# Editing a minibinder against a bacterial GAF domain-containing protein

The target was a bacterial GAF domain-containing protein, or possibly one domain of it: MSQKTALKQLTELLDPGDEVVTTLANASAFLGEFLADINWVGFYLLKGETLYLGPFQGKPACTRIAVGKGVCGTAIQMDCTLRVDNVHEFPGHIACDCASNSEIVVVLHGENGSQLGVLDIDSPLFSRFSEEDEAFLTEAAEIISRAAAQKL

The starting design was a 67-residue minibinder: QMLSGLAQDALYEIYPYTQRAGPSDGREIRRIIRKYYLKAKRRFRNGSGKKKREIDSIFGRFAAMAQ

Predicted starting complex, target first:
Amino acid sequence: MSQKTALKQLTELLDPGDEVVTTLANASAFLGEFLADINWVGFYLLKGETLYLGPFQGKPACTRIAVGKGVCGTAIQMDCTLRVDNVHEFPGHIACDCASNSEIVVVLHGENGSQLGVLDIDSPLFSRFSEEDEAFLTEAAEIISRAAAQKL
Amino acid sequence: QMLSGLAQDALYEIYPYTQRAGPSDGREIRRIIRKYYLKAKRRFRNGSGKKKREIDSIFGRFAAMAQ
């Protein structure tokens, strides 16, 4: 299945009337099935200065990440995607799972530009995420953010 | 190279200085921020107004980190 087709299917899957947890649960499951060679995909939700573990696929993860700490916390702090070819070289690295070698984190924004949280994806491969993957996941994050931001 | 890549390169270069508190470290952080800001402005000079605002936002957050 192509990335373009995946974005269309993701749009049809997500119902803006659903609760945020439902949207993120199905988005995690969809991306987990579509993406090859990953070992974790999920969300952290921003409340104050802390990212809290949301729905995900994979092994148990850190439950809280401070803004500015780790890849996720730094992505929020900078308000931009971080595509990390080798997590072990990342400044201020937080080792939640030593099986992960590369990671991409995309910030989720609401309709007013506020930060909702992050989409976080890990792989046991080094350099798993290309510029093409980043563009795809940025579009996916926009679709997910629009559905999640609709509710309440 | 995407804008996110330039931002990440800047982060990697300034990080050692953020672990040290001194006047010369602040000067180096600001120099690095300016270097990458100018790189981004040049690379995306034909970009949309949205892209240009994104550049200013990202590198403004870097400047706040240098405080």

The site centered on target residues Thr74 to Val84, which ran from a helix through a loop into a strand, joined by the target's Phe90, Pro91, Glu131 and Glu134. The binder faced this surface with its first helix, its third helix and its N-terminal loop. All structures and binding outcomes described here were computed, and none was measured.

Each round altered the running best, initially the starting design. Edits always refer to binder residues.

## Round 1: p.Leu11Ala

Leu11, in the binder's first helix, rested against target Thr74 and Phe90. Cutting it back to alanine was predicted to be severely damaging, and the edit was dropped. No reliable pose emerged, but a methyl group was probably too small to cover this part of the surface.

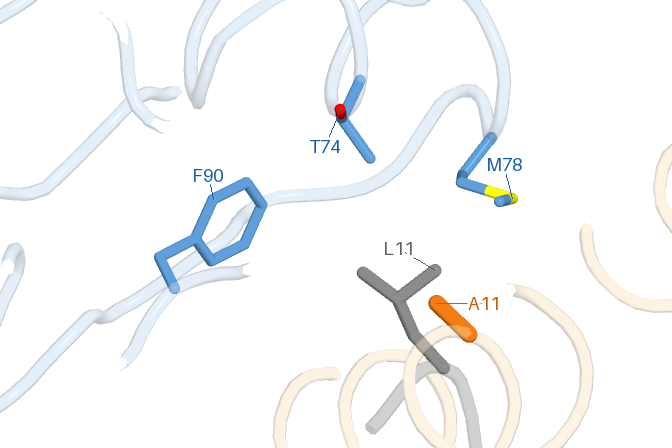
The p.Leu11Ala edit, with the old side chain in gray, the new one in orange, and target Thr74, Met78 and Phe90 in blue. Each close-up shows one of several predicted models, with close polar atoms joined by dashes; the text goes by what most predictions agree on, which may be fewer bonds.

## Round 2: p.Tyr12Trp

Tryptophan replaced the binder's neighboring Tyr12, which lay against target Phe90 and Pro91. The variant ranked far worse than the running best and could not be placed with confidence. The larger, fused ring may have been a poor fit beside this target loop.

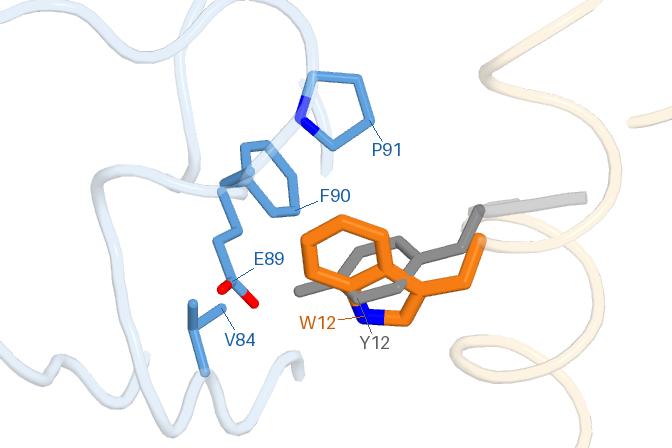
The p.Tyr12Trp edit beside target Val84, Glu89, Phe90 and Pro91.

## Round 3: p.Tyr12Phe

This edit removed only the hydroxyl of binder Tyr12, sparing the ring that met target Phe90 and Pro91. It was computed to be unfavorable, though less so than tryptophan. The pose was uncertain. The hydroxyl seemed to matter, but the starting contacts did not show why.

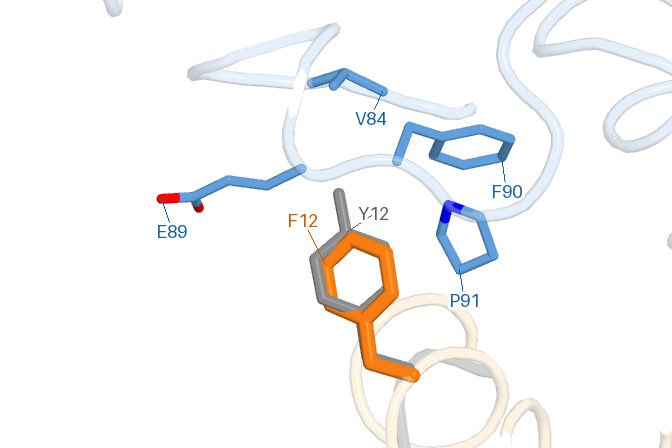
Target Val84, Glu89, Phe90 and Pro91 around p.Tyr12Phe.

## Round 4: p.Met2Thr

Met2, in the binder's N-terminal loop, leaned on target Glu131 and Glu134. Threonine in its place underperformed in silico and gave no dependable pose. A long, flexible methionine can lie along the carbon stems of glutamates, which a short, branched residue may have struggled to reach.

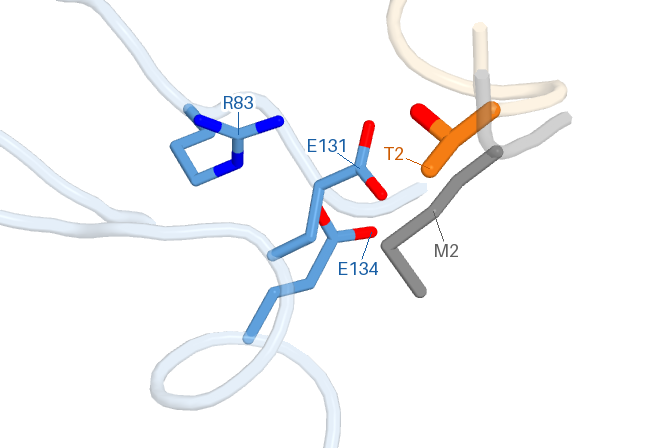
The p.Met2Thr edit with target Arg83, Glu131 and Glu134.

## Round 5: p.Arg61His

From the binder's third helix, Arg61 hydrogen-bonded to the backbone of target Gln77 and pressed against target Met78 and Asp79. Histidine was predicted to impair binding greatly. The complex was poorly defined, plausibly because histidine lacks arginine's reach and is usually uncharged.

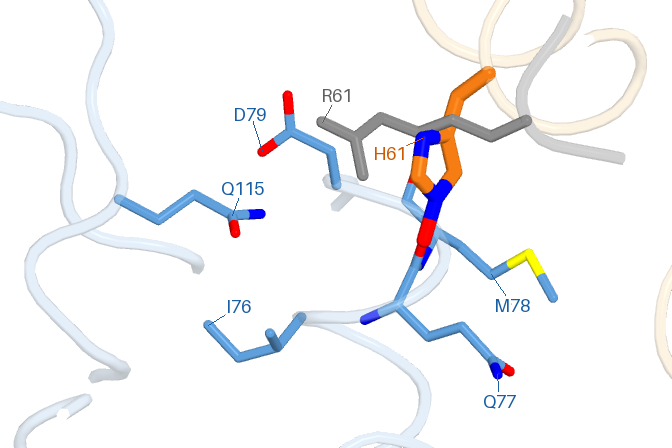
The p.Arg61His edit near target Ile76, Gln77, Met78 and Asp79.

## Round 6: p.Ala7Gly

Ala7, in the binder's first helix, only grazed target Met78 and Cys80. With glycine there, the design ranked far worse and had no trustworthy pose. Such light contact hardly explained the loss. Glycine's flexibility may instead have loosened a helix that carried much of the interface.

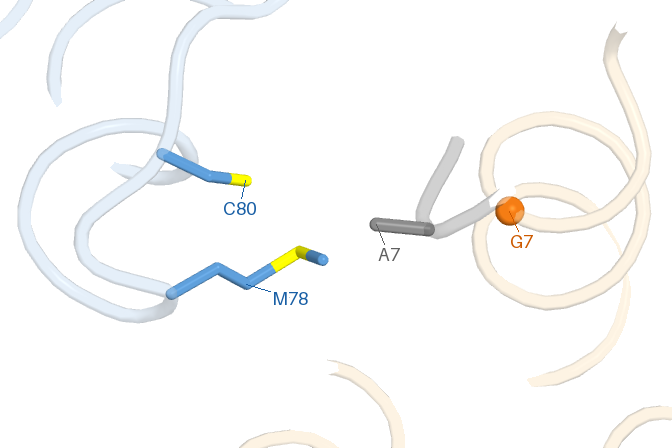
The p.Ala7Gly edit opposite target Met78 and Cys80.

## Round 7: p.Tyr12Ser

Serine at binder position 12 retained a hydroxyl but removed the ring that touched target Phe90 and Pro91. The edit was computed to be highly unfavorable, and the starting design remained the running best. Although no clear pose was available, the substitutions at this position together suggested a need for both tyrosine's ring and the hydroxyl at its tip.

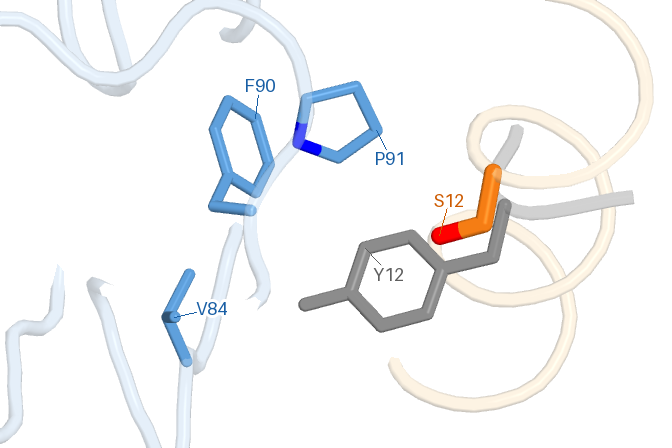
The p.Tyr12Ser edit with target Val84, Phe90 and Pro91.

## Round 8: p.Leu11Tyr

Tyrosine replaced binder Leu11, which touched target Thr74 and Phe90. The edit was predicted to improve binding greatly, and this variant became the running best. Tyr11 preserved leucine's contacts and extended to target Met78 and Pro91, while binder Gln8 gained packing against target Leu82. The larger ring probably filled the space between the target's helix and its Phe90 loop, consistent with alanine's poor showing.

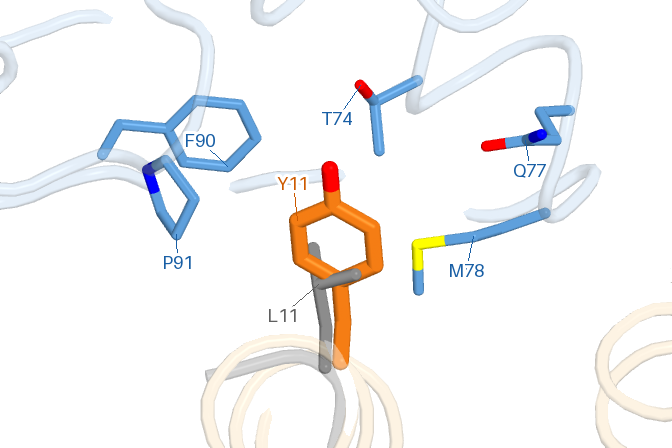
The p.Leu11Tyr edit among target Thr74, Gln77, Met78, Phe90 and Pro91.

## Round 9: p.Met2Thr

The threonine edit recurred, now in the design carrying Tyr11, where binder Met2 still touched target Glu131 and Glu134. It ranked worse again and was discarded. This time the contacts could be read: Thr2 met Glu131 but not Glu134, supporting the idea that side-chain length mattered.

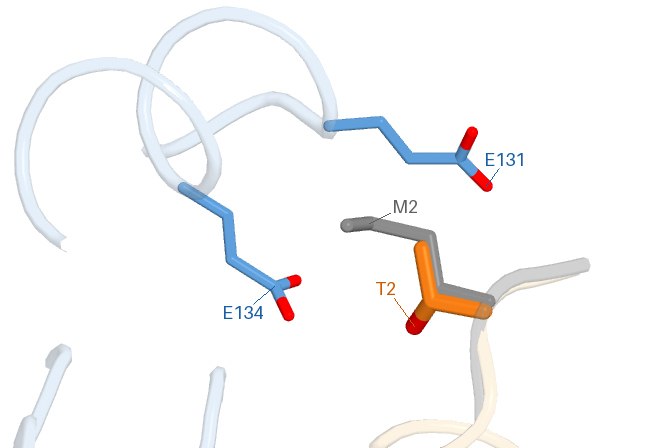
Target Glu131 and Glu134 beside p.Met2Thr.

## Round 10: p.Arg45Ala

Arg45 sat in a binder loop and had no lasting contact with the target. Alanine was predicted to be tolerated, ranking about level with the running best, and was not carried forward. It did not engage the target either, which probably explained the unchanged result.

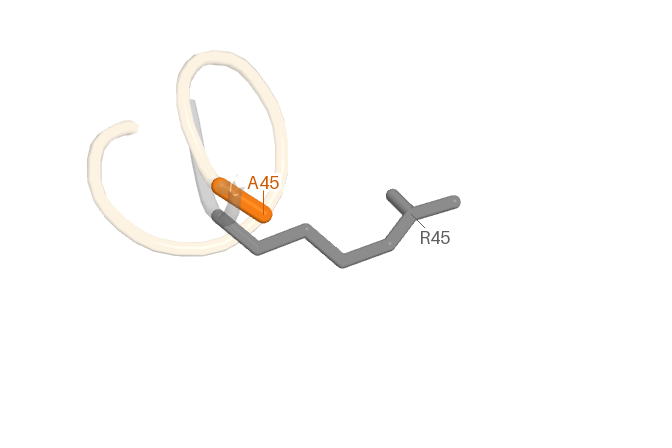
The p.Arg45Ala edit, with no target residue near enough to draw.

## Round 11: p.Phe62Asp

Aspartate replaced Phe62, which lay on target Met78 from the binder's third helix. The variant underperformed badly in silico. Asp62 made no persistent contact, and binder Arg61 lost both its packing on Met78 and the hydrogen bonds it had by then to the backbone of target Ile76 and Gln77. A charge facing nonpolar methionine was likely costly enough to unsettle this neighbor too.

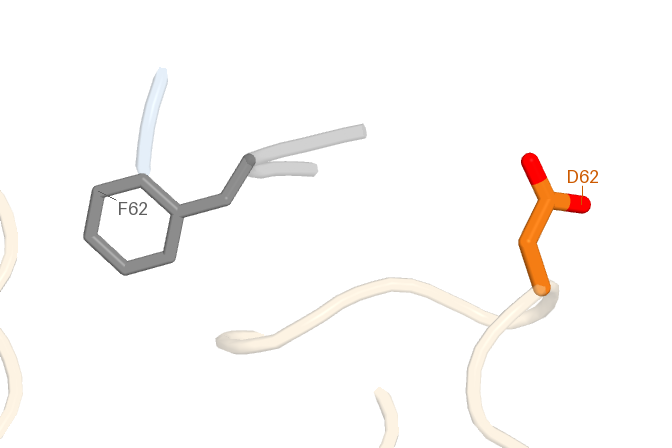
The p.Phe62Asp edit, with the old binder overlaid on the new pose and no target residue within drawing range.

## Round 12: p.Phe62Ile

Binder Phe62, still resting on target Met78, was next exchanged for isoleucine. This was predicted to be advantageous, and the edit joined p.Leu11Tyr in the running best. Ile62 touched the same methionine, so the contacts alone did not explain the gain. A compact nonpolar side chain may have fitted more comfortably than the ring.

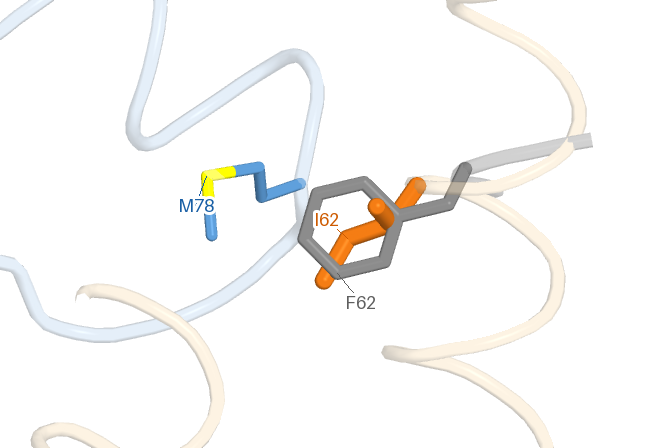
The p.Phe62Ile edit next to target Met78.

## Round 13: p.Ala7Gln + p.Gln8Tyr

In the binder's first helix, Ala7 brushed target Met78 and Cys80, while Gln8 touched target Leu82 and hydrogen-bonded to the backbone of target Arg83. Changing them to glutamine and tyrosine, respectively, was computed to be strongly unfavorable. No convincing pose remained. Crowding at position 7 or loss of the hydrogen bond at position 8 could have been responsible, but the effects could not be separated.

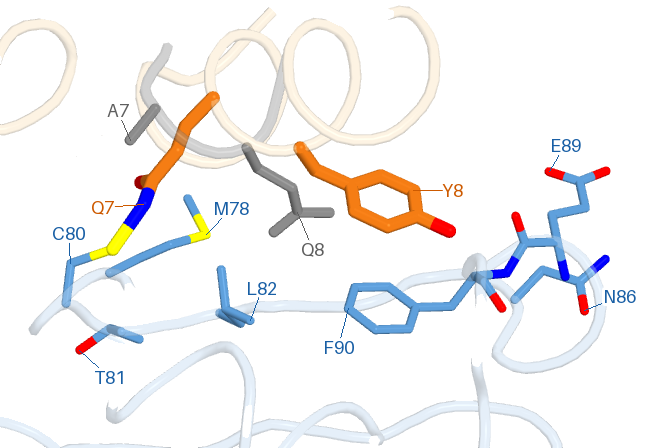
The p.Ala7Gln + p.Gln8Tyr edits near target Met78, Cys80, Thr81, Leu82 and Phe90.

## Round 14: p.Gln8His + p.Ile58Val

Histidine replaced binder Gln8, the partner of target Leu82 and Arg83, and valine replaced the third helix's Ile58, which touched target Cys80. The pair ranked far worse, and neither edit was kept. Val58 still met Cys80, whereas His8 only skimmed target Met78, Arg83 and Val84, without the backbone hydrogen bond. Losing that bond was a plausible cause, although neither edit was tested alone.

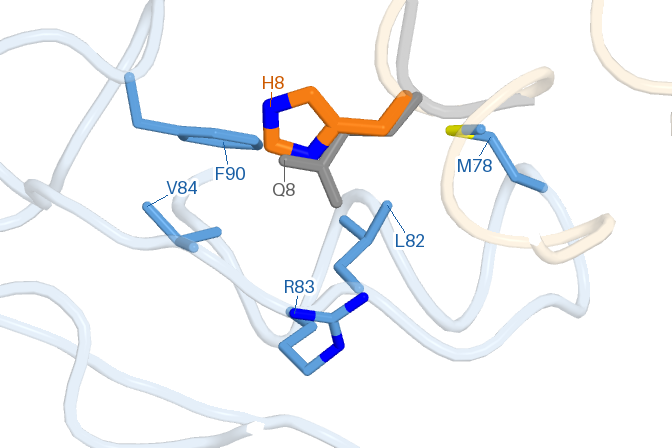
The p.Gln8His edit with target Met78, Leu82, Arg83, Val84 and Phe90.

## Round 15: p.Arg61Ala

Binder Arg61 hydrogen-bonded to the backbone of target Ile76 and Gln77 and lay against target Met78 and Asp79. Trimming it to alanine was predicted to impair binding, so arginine stayed. Ala61 retained only the Met78 contact. As with histidine, the likely problem was the absence of a long hydrogen-bond donor.

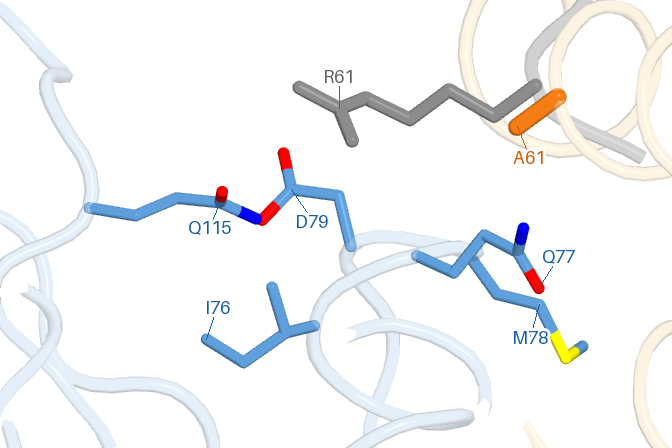
Target Ile76, Gln77, Met78 and Asp79 around p.Arg61Ala.

## Round 16: p.Ile29Ala + p.Ser57Arg

Ile29 in the binder's second helix became alanine, and Ser57 in its third became arginine. Neither old residue touched the target consistently. The variant outperformed the running best in silico, and both edits were carried forward. Ala29 stayed out of the interface, while Arg57 settled against target Asp79 and formed a salt bridge with it. This charge pairing offered a likely reason, though a contribution from Ala29 could not be excluded.

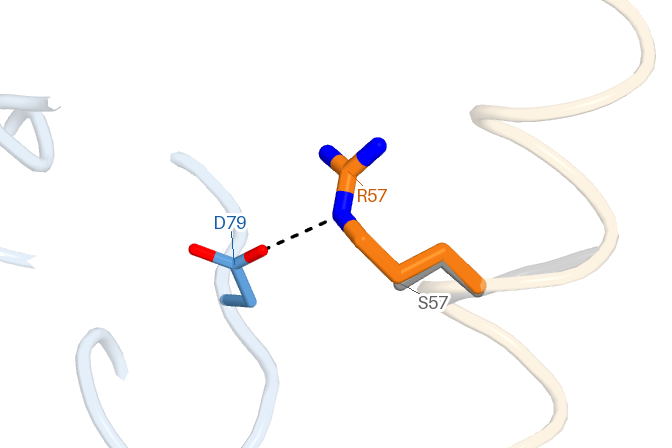
The p.Ser57Arg edit beside target Asp79.

## Round 17: p.Ser4Tyr

Ser4, early in the binder's first helix, touched target Thr81 and hydrogen-bonded to target Glu134. Tyrosine there was predicted to be damaging and was not retained. Tyr4 met target Cys80 and Thr81 but lost the hydrogen bond, and binder Met2 came away from target Glu131 and Glu134. Meanwhile, binder Gln1 gained a backbone hydrogen bond to Glu134, and binder Arg61 gained packing against target Gln77. The bulky ring probably shifted the N-terminus, costing more than these new contacts returned.

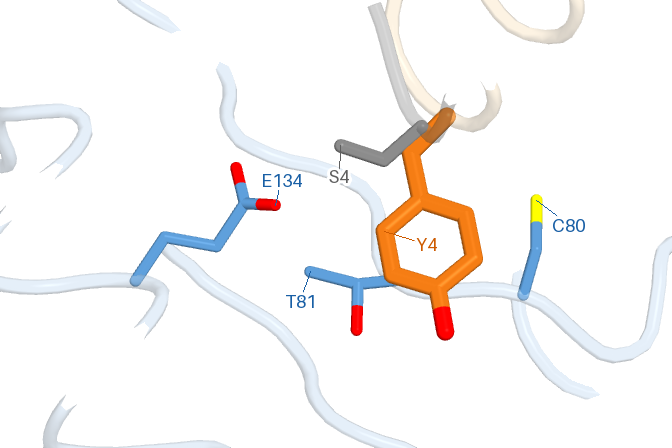
The p.Ser4Tyr edit with target Cys80, Thr81 and Glu134.

## The best design overall

The best design came from round 16 and carried p.Leu11Tyr + p.Ile29Ala + p.Ser57Arg + p.Phe62Ile: QMLSGLAQDAYYEIYPYTQRAGPSDGREARRIIRKYYLKAKRRFRNGSGKKKREIDRIFGRIAAMAQ

It ranked far better than the start, and its interface was predicted with confidence. In this final model, binder Tyr11 also hydrogen-bonded to the backbone of target Pro91, and binder Met65 touched target Met78 as well as Gln77.

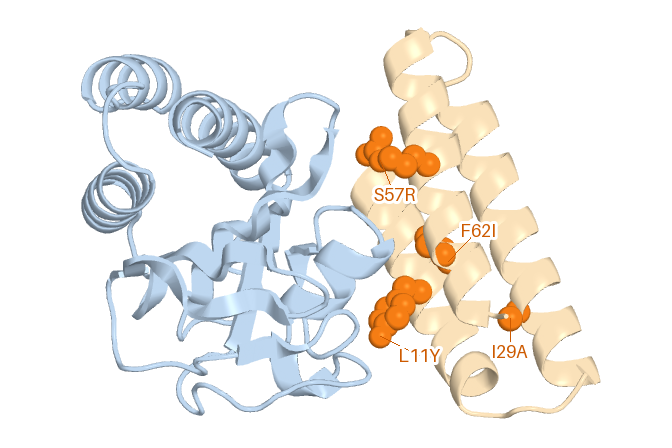
The whole final complex, with the target in pale blue, the binder in pale orange, and side chains that differ from the start as orange spheres.

## What this target wants from a binder

On the binder's first helix, the predictions favored tyrosines at positions 11 and 12 against target Phe90 and Pro91, with Tyr11 also reaching target Thr74 and Met78. They preferred a small hydrogen-bonding serine at position 4 and a long methionine at position 2, both near target Glu134. They also supported keeping alanine at position 7 and glutamine at position 8, the latter bonded to the backbone of target Arg83, although Gln8 was only ever edited alongside another residue.

On the third helix, they favored nonpolar isoleucine at position 62 against target Met78, and arginine at position 61 to reach the backbone of target Ile76 and Gln77. Arginine at position 57, opposite target Asp79, probably helped as well. Binder Tyr15, Ile58 and Met65 completed the interface, but their preferences were not tested individually.

The predictions argued against shrinking positions 2, 11 or 61, replacing Tyr12 even with another aromatic residue, adding bulk at position 4, putting glycine at position 7, and placing a negative charge at position 62.